The starting design is a nanobody directed against a phosphopantetheine attachment site from Eubacteriales, and it has no well-defined position on that target. All structures and outcomes described here are computed predictions that have not been checked by experiment.

Target sequence: MEIKQVILKILSSNTEIGEKIHNIKEDESLLDYGMDSLQMMRTVVEIEKALDFKFCDEDLLTANFTSIGSILASVKSVLSDTENN

Starting nanobody sequence: QVQLVESGGGVVQAGGSLRLSCAASGSTSGIQIMAWYRQAPGNVRRLVAAITRSKSLMNYEDSVRGRFTISRDNAENTVSLQMNSLKPEDTAIYYCNVELYGPEDGRFTESWGQGTQVTVSS

Here is the predicted structure of the unmutated complex.
């Protein structure tokens, strides 16, 4: 399963966005669709468990998890850092 | 299934400090998020701070950022809230909250403590 599809599934199941996630552009703010900070924390937990990795502190700024695109970029950043470690 | 016991509340003068502690017992292996909420008289319960099991994410209410610090001890299944530079507006009942992740159904469930009173006198 592609990384983006994993993220979309997690967002669909753990937020009130639901099926609307498929109609949201990558640069649109998820806050405008009802995501709150706790749902964001749940999303982080699920991504770490689903992809079996750990975000570093620099990747875990709240602003980095407000859109599909920023979440995807944060995941790719961790995967790149993991390969360098 | 999970039982939460808060401690550390009390009465303190403005500018002072308190440290809240919450111990989780029972079926604790699924706990992923630990949090503190507070409820001032006449208001709804609001998130104060939360921390993930990995400690990779910590979130704070804007009014407490820089003054409060959340921490957790995964071996002891405890979460603490260090409260510095306390103000009368911090007066509230503080509640411990945990969220457990069920991998079988992919859902979070939560448990609440009974609350501990914090009173900041001017």
């Amino acid at each position: 399963m592609e990384i983006k599809q994993v993220i979309l599934k997690i967002l669909s199941s753990n937020t009130e966005i639901g099926e609307k996630i498929h109609n949201i552009k990558e640069d649109e703010s998820l806050l405008d669709y009802g995501m709150d900070s706790l749902q964001m924390m749940r999303t982080v937990v699920e991504i770490e468990k689903a992809l079996d990795f750990k975000f570093c502190d620099e990747d875990l700024l709240t602003a980095n998890f407000t859109s599909i695109g920023s979440i995807l970029a944060s995941v790719k950043s961790v995967l790149s850092d993991t390969e360098n470690n | 299934q999970v039982q939460l016991v808060e401690s550390g509340g009390g009465v303190v003068q403005a500018g002072g400090s308190l440290r809240l502690s919450c111990a989780a017992s029972g079926s604790t292996s699924g706990i992923q998020i630990m949090a503190w909420y507070r409820q001032a008289p006449g208001n709804v319960r609001r998130l104060v701070a939360a921390i993930t099991r990995s400690k990779s994410l910590m979130n704070y209410e804007d009014s407490v950022r820089g003054r409060f610090t959340i921490s957790r001890d995964n071996a002891e299944n405890t979460v603490s809230l260090q409260m510095n530079s306390l103000k009368p507006e911090d007066t509230a009942i503080y509640y411990c909250n945990v969220e457990l992740y069920g991998p079988e159904d992919g859902r979070f469930t939560e448990s609440w403590g009974q609350g501990t009173q914090v009173t900041v006198s001017s």

Residues are numbered sequentially along each chain, without an antibody numbering scheme. Every mutation is in the binder and is made on the current lead, the best design up to that point.

## Trial 1: position 33

Tyrosine is put in place of Ile33 in CDR1, which has no assignable contacts in the unplaced starting design. The predicted effect on binding is detrimental. The variant also lacks a reliable pose, so no contact explains the difference. The starting design remains the current lead.

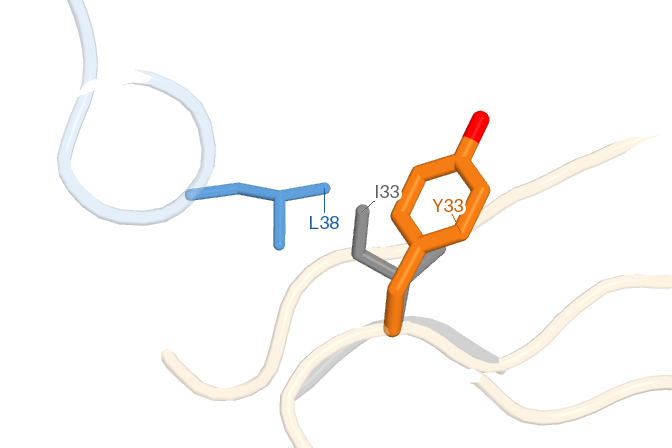
Tyrosine in place of Ile33 near target Leu38, with the old binder laid onto the new pose; in the close-ups the old side chain is gray, the new one orange and the target's residues blue. In every panel, a dashed line is a polar contact in that particular model; only those that persist from model to model count as bonds in the text.

## Trial 2: positions 56 and 59

CDR2 receives arginine in place of Ser56 and tyrosine in place of Asn59, neither of which has defined contacts. Probably, the pair leaves the binder holding the target more tightly, and it becomes the current lead.

The nanobody now takes a definite position. Arg56 forms a salt bridge with target Glu48, hydrogen bonds to the backbone of target Phe55 and lies against target Leu60, while Tyr59 rests on target Ser37. Arginine's reach and positive charge plausibly anchor the loop at an acidic patch, although the two mutations cannot be credited separately.

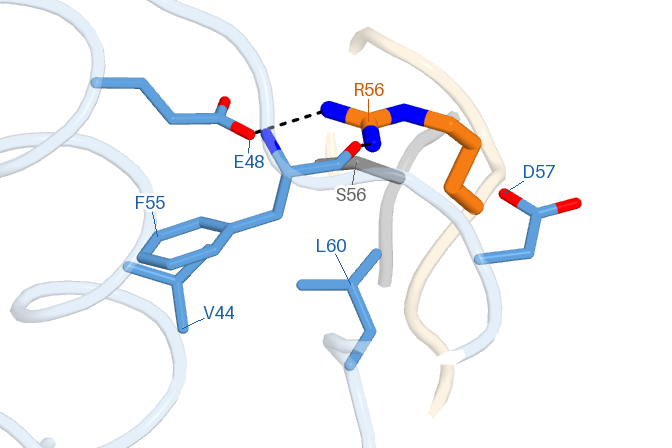
Arginine in place of Ser56, with target Val44, Glu48, Phe55, Asp57 and Leu60.

## Trial 3: position 99

Methionine is put in place of Glu99, a CDR3 residue that lies against target Leu38 and forms a salt bridge with target Arg42. The modelled interface after this mutation is less stable, and the current lead stands. Met99 touches both target residues but offers no polar partner to the arginine. Nonpolar contact alone appears to be a poor substitute beside this charged group.

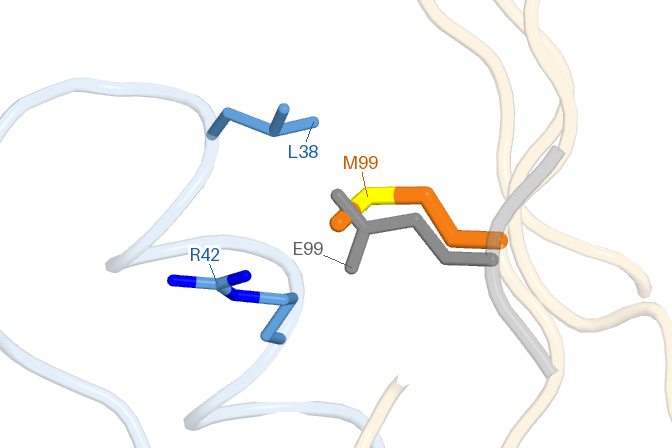
Methionine in place of Glu99, with target Leu38 and Arg42.

## Trial 4: positions 57 and 108

This trial combines proline in place of Leu57 with leucine in place of Phe108. Leu57 in CDR2 covers target Met41 and Val44, and Phe108 in CDR3 meets target Asn14, Arg42 and Val45. The variant, set against the current lead, is predicted to be a much weaker binder and is discarded. It can no longer be placed reliably. Proline may distort CDR2, and leucine offers less surface than an aromatic ring, so either could be responsible.

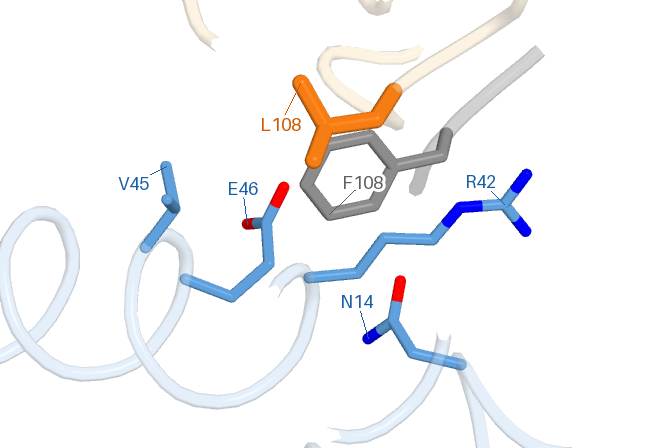
Leucine in place of Phe108, with target Asn14, Arg42, Val45 and Glu46.

## Trial 5: positions 51 and 99

Valine is put in place of Ile51, which only grazes target Met41, and arginine in place of Glu99, the partner of target Leu38 and Arg42. The computed effect on binding is strongly detrimental, and neither mutation is kept. No dependable pose remains. A positive charge facing target Arg42 is a likely source of repulsion, though the valine may contribute.

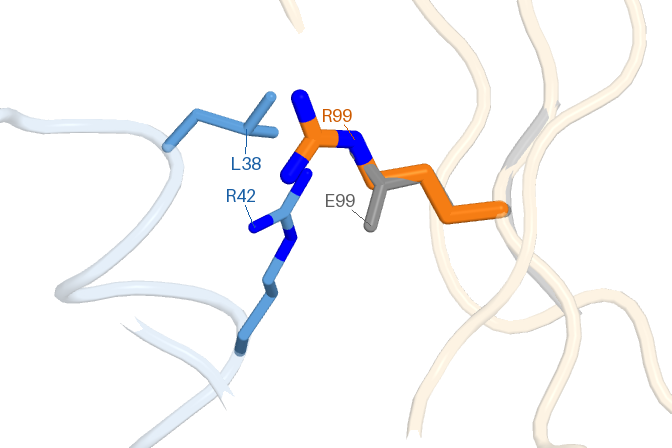
Arginine in place of Glu99, laid onto the earlier design's pose, with target Leu38 and Arg42.

## Trial 6: positions 51 and 99

The same sites receive tryptophan in place of Ile51, at the fringe of target Met41, and aspartate in place of Glu99, beside target Leu38 and Arg42. Probably, these mutations leave the binder attached far less tightly, so the current lead is unchanged. The variant's position is uncertain. Tryptophan may crowd the base of CDR2, while aspartate keeps the charge but may be too short to use it.

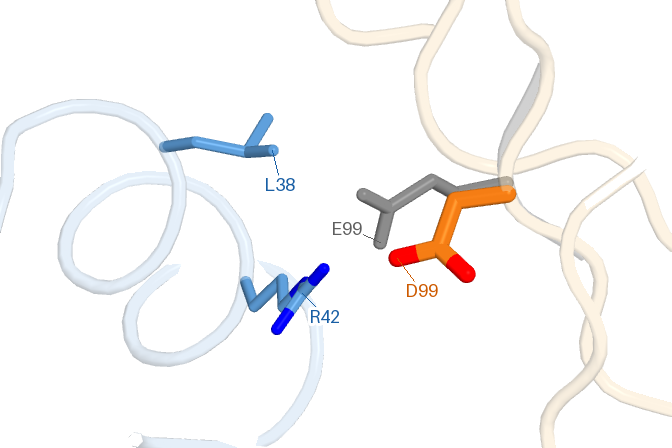
Aspartate in place of Glu99, laid onto the earlier design's pose, with target Leu38 and Arg42.

## Trial 7: positions 99 and 108

Aspartate in place of Glu99 is now paired with isoleucine in place of Phe108. Both original residues contact target Arg42, with Glu99 also touching target Leu38 and Phe108 touching target Asn14 and Val45. The resulting interface is predicted to be less stable, and the pair is dropped. Again there is no reliable pose. Shrinking both side chains around target Arg42 may leave it poorly engaged.

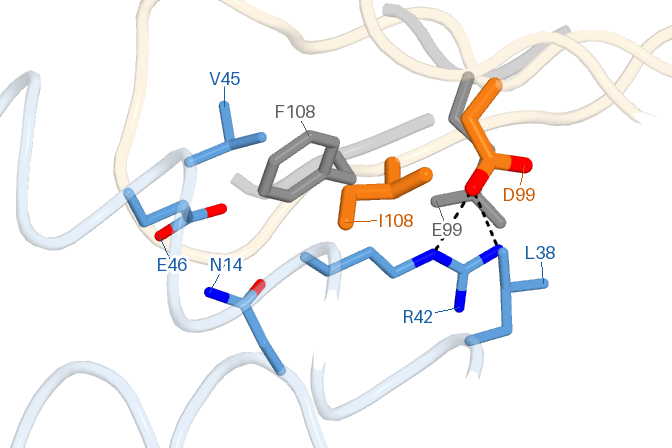
Isoleucine in place of Phe108 and aspartate in place of Glu99, with target Asn14, Leu38, Arg42, Val45 and Glu46.

## Trial 8: positions 33 and 101

The mutations are valine in place of Ile33 and arginine in place of Tyr101. Ile33 sits against target Leu38, Met41 and Arg42, and Tyr101 in CDR3 lies along target Glu46 and Lys49. Compared with the current lead, the variant is expected to bind much more weakly and is not retained. It has no settled position. Valine may underfill the space at position 33, and arginine, though complementary to target Glu46, brings a like charge near target Lys49.

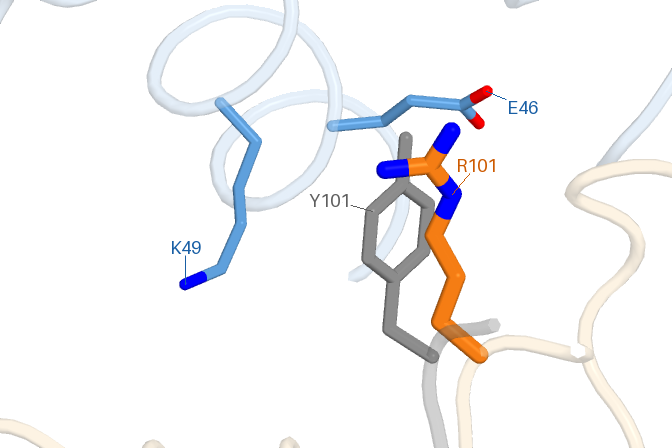
Arginine in place of Tyr101, laid onto the earlier design's pose, with target Glu46 and Lys49.

## Trial 9: positions 33 and 101

Leucine is put in place of Ile33, which contacts target Leu38, Met41 and Arg42, and phenylalanine in place of Tyr101, which contacts target Glu46 and Lys49. The predicted effect is strongly detrimental, and the current lead stays. The pose becomes unreliable even though both substitutions are conservative. This suggests that isoleucine's branching, tyrosine's hydroxyl group or both matter here.

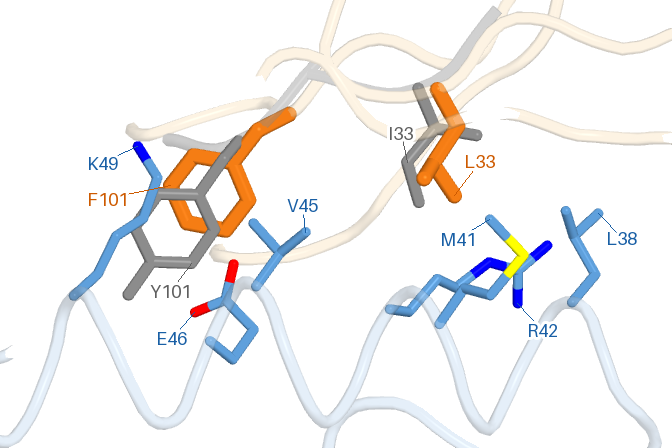
Leucine in place of Ile33 and phenylalanine in place of Tyr101, with target Leu38, Met41, Arg42, Val45, Glu46 and Lys49.

## Trial 10: position 50

The single mutation is leucine in place of Ala50, a CDR2 residue in contact with target Met41. It probably leaves the binder holding the target far less tightly, and alanine is kept. The variant cannot be positioned with confidence. Target Met41 is already bordered by binder Ile33 and Leu57, so there is likely little room for a larger side chain.

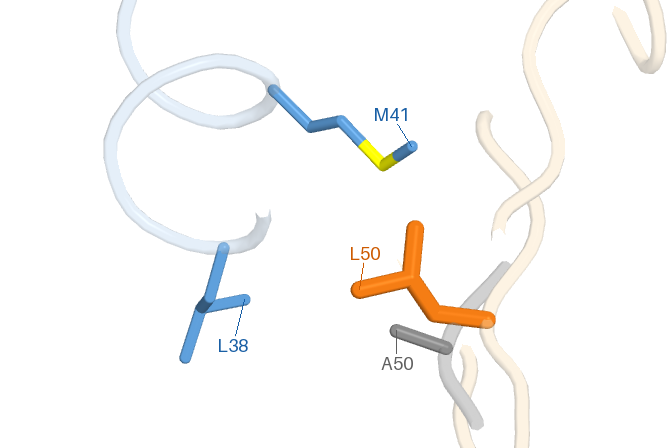
Leucine in place of Ala50, with target Leu38 and Met41.

## Trial 11: positions 57 and 107

Tryptophan is put in place of Leu57, which covers target Met41 and Val44, and asparagine in place of Arg107, a CDR3 residue that brushes target Ser13 and Asn14. The modelled interface is much less stable, and both mutations are set aside. No clear pose emerges. The double ring may be too bulky for position 57, but an effect of losing Arg107 cannot be excluded.

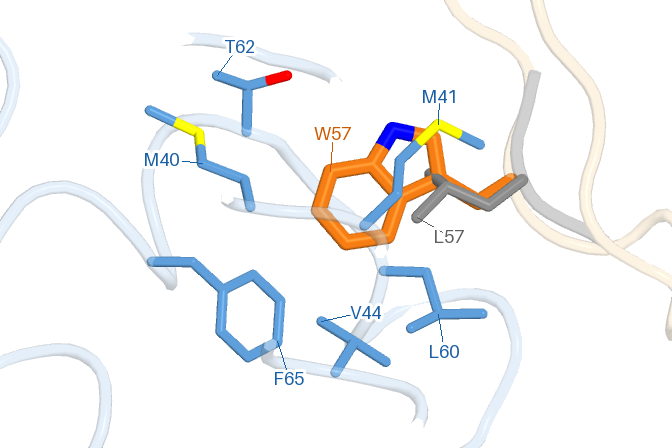
Tryptophan in place of Leu57, with target Met40, Met41, Val44, Leu60, Thr62 and Phe65.

## Trial 12: position 108

Tryptophan is put in place of Phe108, whose ring meets target Asn14, Arg42 and Val45. The variant is predicted to be a stronger binder than the current lead and replaces it.

Trp108 stays against target Arg42 and Val45 and extends to target Glu46, with which it forms a hydrogen bond. The contact with target Asn14 lapses, as does that between binder Glu99 and target Leu38. The gain probably arises because tryptophan supplies both a broad aromatic face and a hydrogen bond donor, which phenylalanine lacks.

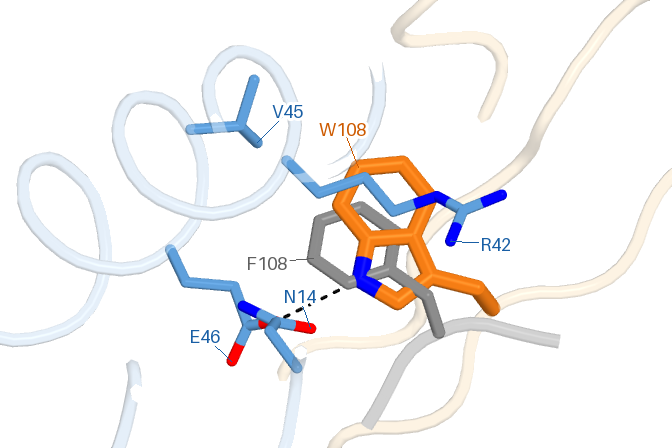
Tryptophan in place of Phe108, with target Asn14, Arg42, Val45 and Glu46.

## Trial 13: position 57

Asparagine is put in place of Leu57, the hydrophobic partner of target Met41 and Val44. The computed effect on binding is detrimental, so leucine stays. Asn57 still touches target Met41 and gains a hydrogen bond to the backbone of target Leu60, but it loses target Val44. The new bond apparently does not repay the cost of placing an amide on a largely nonpolar surface.

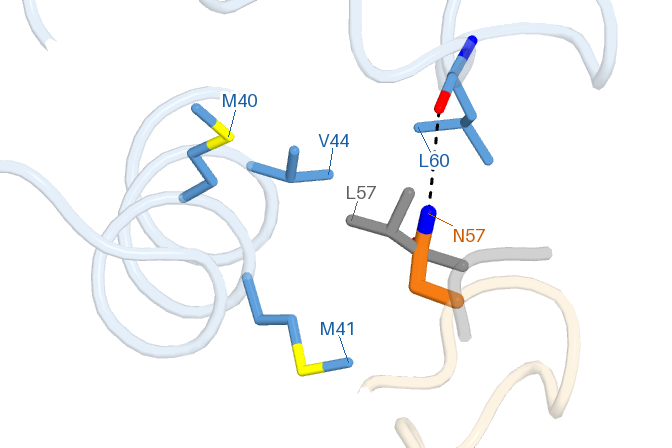
Asparagine in place of Leu57, with target Met40, Met41, Val44 and Leu60.

## Trial 14: positions 32 and 56

This trial combines phenylalanine in place of Gln32 with serine in place of Arg56. Gln32 in CDR1 touches target Val45. In the current lead, Arg56 forms salt bridges with target Glu48 and Asp57, bonds to the backbone of target Phe55 and lies against target Leu60. Probably, the pair leaves the binder less tightly attached, and it is not carried forward.

Phe32 touches target Val45 and Lys49, while Ser56 hydrogen bonds to target Glu48 and touches target Phe55. Elsewhere, binder Ser54, Leu57 and Glu99 pick up target Glu48, Thr62 and Leu38, respectively. The lost salt bridges likely outweigh these additions, although the phenylalanine's role is not isolated.

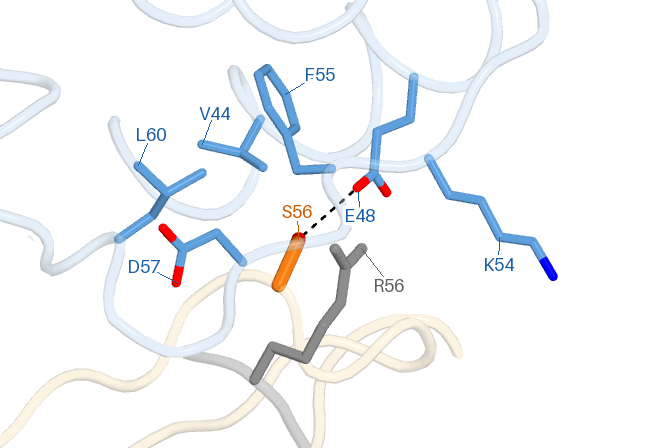
Serine in place of Arg56, with target Val44, Glu48, Lys54, Phe55, Asp57 and Leu60.

## Trial 15: positions 52 and 101

Isoleucine is put in place of Thr52, which touches target Met41 from CDR2, and lysine in place of Tyr101, which lies along target Glu46 and Lys49. The interface is predicted to be far less stable, and the current lead is retained.

The contacts do not explain this result. Both new residues keep the old partners, and Lys101 adds a salt bridge with target Glu46. Binder Glu99 also regains target Leu38, and binder Trp108 bonds to target Asn14. Repulsion from target Lys49 or crowding at position 52 is possible.

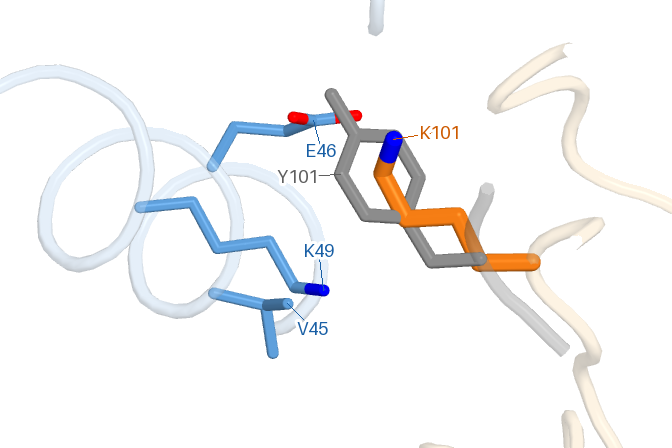
Lysine in place of Tyr101, with target Val45, Glu46 and Lys49.

## Trial 16: positions 51 and 101

The mutations are valine in place of Ile51, which grazes target Met41, and asparagine in place of Tyr101, the neighbor of target Glu46 and Lys49. Set against the current lead, the variant is a weaker predicted binder and is dropped.

Val51 remains marginal to the interface. Asn101 hydrogen bonds to target Lys49 but gives up the ring's packing against both charged residues, which is the likelier cause. Binder Glu99 and Trp108 gain the same contacts as in the previous trial, without offsetting the loss.

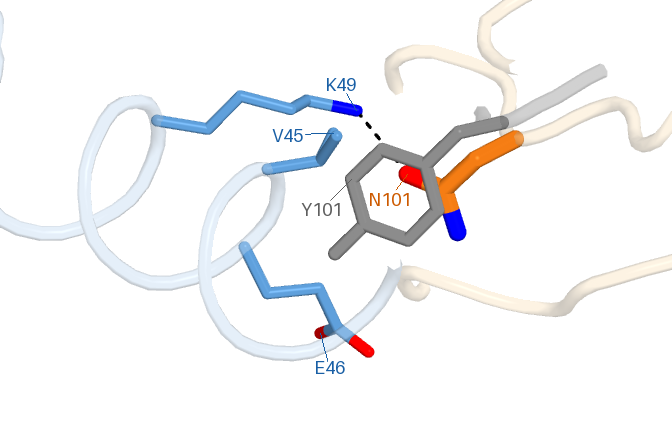
Asparagine in place of Tyr101, with target Val45, Glu46 and Lys49.

## Trial 17: positions 33 and 57

Tryptophan is put in place of Ile33, which meets target Leu38, Met41 and Arg42, and valine in place of Leu57, which meets target Met41 and Val44. The modelled effect on binding is strongly detrimental, and neither is kept. The variant has no trustworthy pose. Adding bulk on one side of target Met41 while shortening a side chain on another plausibly spoils the fit around it.

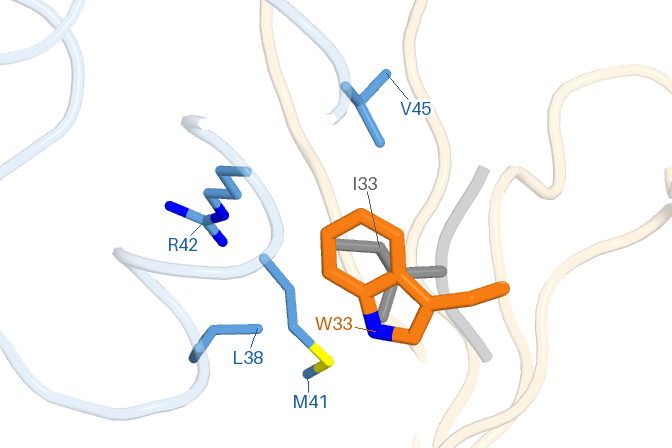
Tryptophan in place of Ile33, with target Leu38, Met41, Arg42 and Val45.

## Trial 18: positions 32 and 57

Glutamate is put in place of Gln32, which touches target Val45, and phenylalanine in place of Leu57, which covers target Met41 and Val44. The pair probably leaves the binder gripping the target more tightly, and the variant becomes the current lead.

Glu32 keeps target Val45 and adds a salt bridge with target Lys49. Phe57 keeps leucine's contacts and spreads onto target Leu60, Leu61, Thr62 and Phe65. Binder Tyr59 reaches target Thr62, Glu99 regains target Leu38 and Trp108 bonds to target Asn14, while Thr52 leaves target Met41. Charge pairing and fuller coverage of the hydrophobic patch are both plausible contributors, and their shares are unknown.

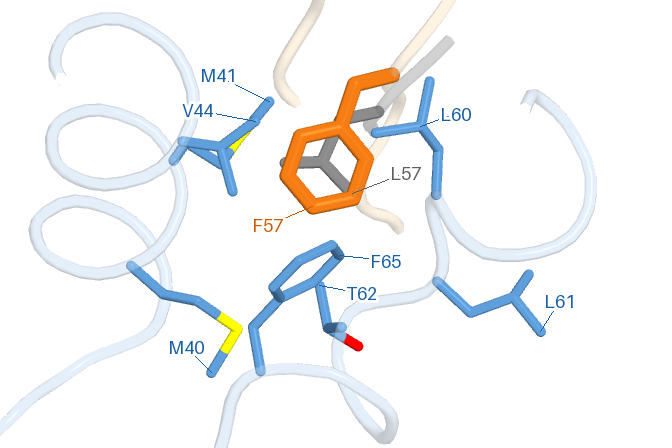
Phenylalanine in place of Leu57, with target Met40, Met41, Val44, Leu60, Leu61, Thr62 and Phe65.

## Trial 19: positions 59 and 99

This trial combines arginine in place of Tyr59 with glutamine in place of Glu99. Tyr59 rests on target Ser37 and Thr62, and Glu99 touches target Leu38 and forms a salt bridge with target Arg42. The predicted interface is more stable, and both mutations enter the current lead.

Arg59 lies against target Ser37, Met41 and Ala63. Gln99 keeps target Leu38 and exchanges the salt bridge for a hydrogen bond to target Arg42. Binder Phe57 shifts from target Leu61 and Thr62 to Met40 and Ala63, and binder Thr52 meets target Val45. Closer packing around target Met41 may account for the gain, though neither mutation is tested alone. Position 99 appears able to do without a charge if it keeps glutamate's length and a polar tip.

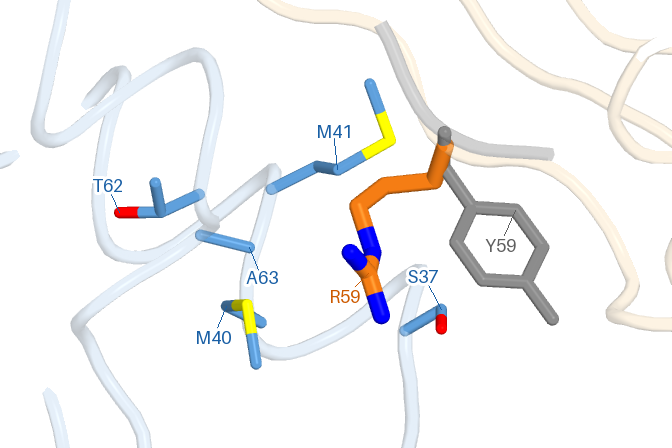
Arginine in place of Tyr59, with target Ser37, Met40, Met41, Thr62 and Ala63.

## The final design and the target's preferences

The variant from trial 19 is the best overall. It has a confidently modelled interface and is predicted to bind far better than the starting design, from which it differs by Glu32, Arg56, Phe57, Arg59, Gln99 and Trp108.

Final sequence: QVQLVESGGGVVQAGGSLRLSCAASGSTSGIEIMAWYRQAPGNVRRLVAAITRSKRFMRYEDSVRGRFTISRDNAENTVSLQMNSLKPEDTAIYYCNVQLYGPEDGRWTESWGQGTQVTVSS

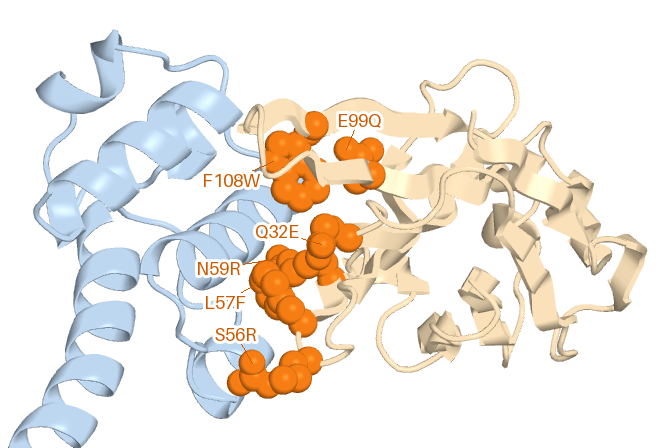
The whole final complex, with the target pale blue, the binder pale orange and the side chains that differ from the start as orange spheres.

The predictions favor a close hydrophobic fit on the target helix bearing Leu38, Met41, Val44 and Val45. In the binder, this means isoleucine at 33, a small alanine at 50, and phenylalanine at 57 to extend onto target Leu60 and Phe65. Binder Thr52 and Arg59 complete the packing. Tryptophan at 108, the only improvement shown by a single mutation, covers target Arg42 and Val45 and hydrogen bonds to target Asn14 and Glu46.

Around this core, the predictions favor matched polar groups: arginine at 56 for target Glu48 and Asp57, glutamate at 32 for target Lys49, and glutamine or glutamate at 99 for target Arg42. Tyrosine at 101 lies along target Glu46 and Lys49 and hydrogen bonds to the glutamate in the final design.

Single mutations argue against added bulk at 50, a polar amide at 57, methionine at 99 and tyrosine at 33. Paired mutations argue, less conclusively, against other replacements of Ile33 or Tyr101, serine at 56, proline, valine or tryptophan at 57, aspartate or arginine at 99, and aliphatic residues at 108. An added hydrogen bond or salt bridge does not by itself improve predicted binding, particularly when existing packing is given up to make it.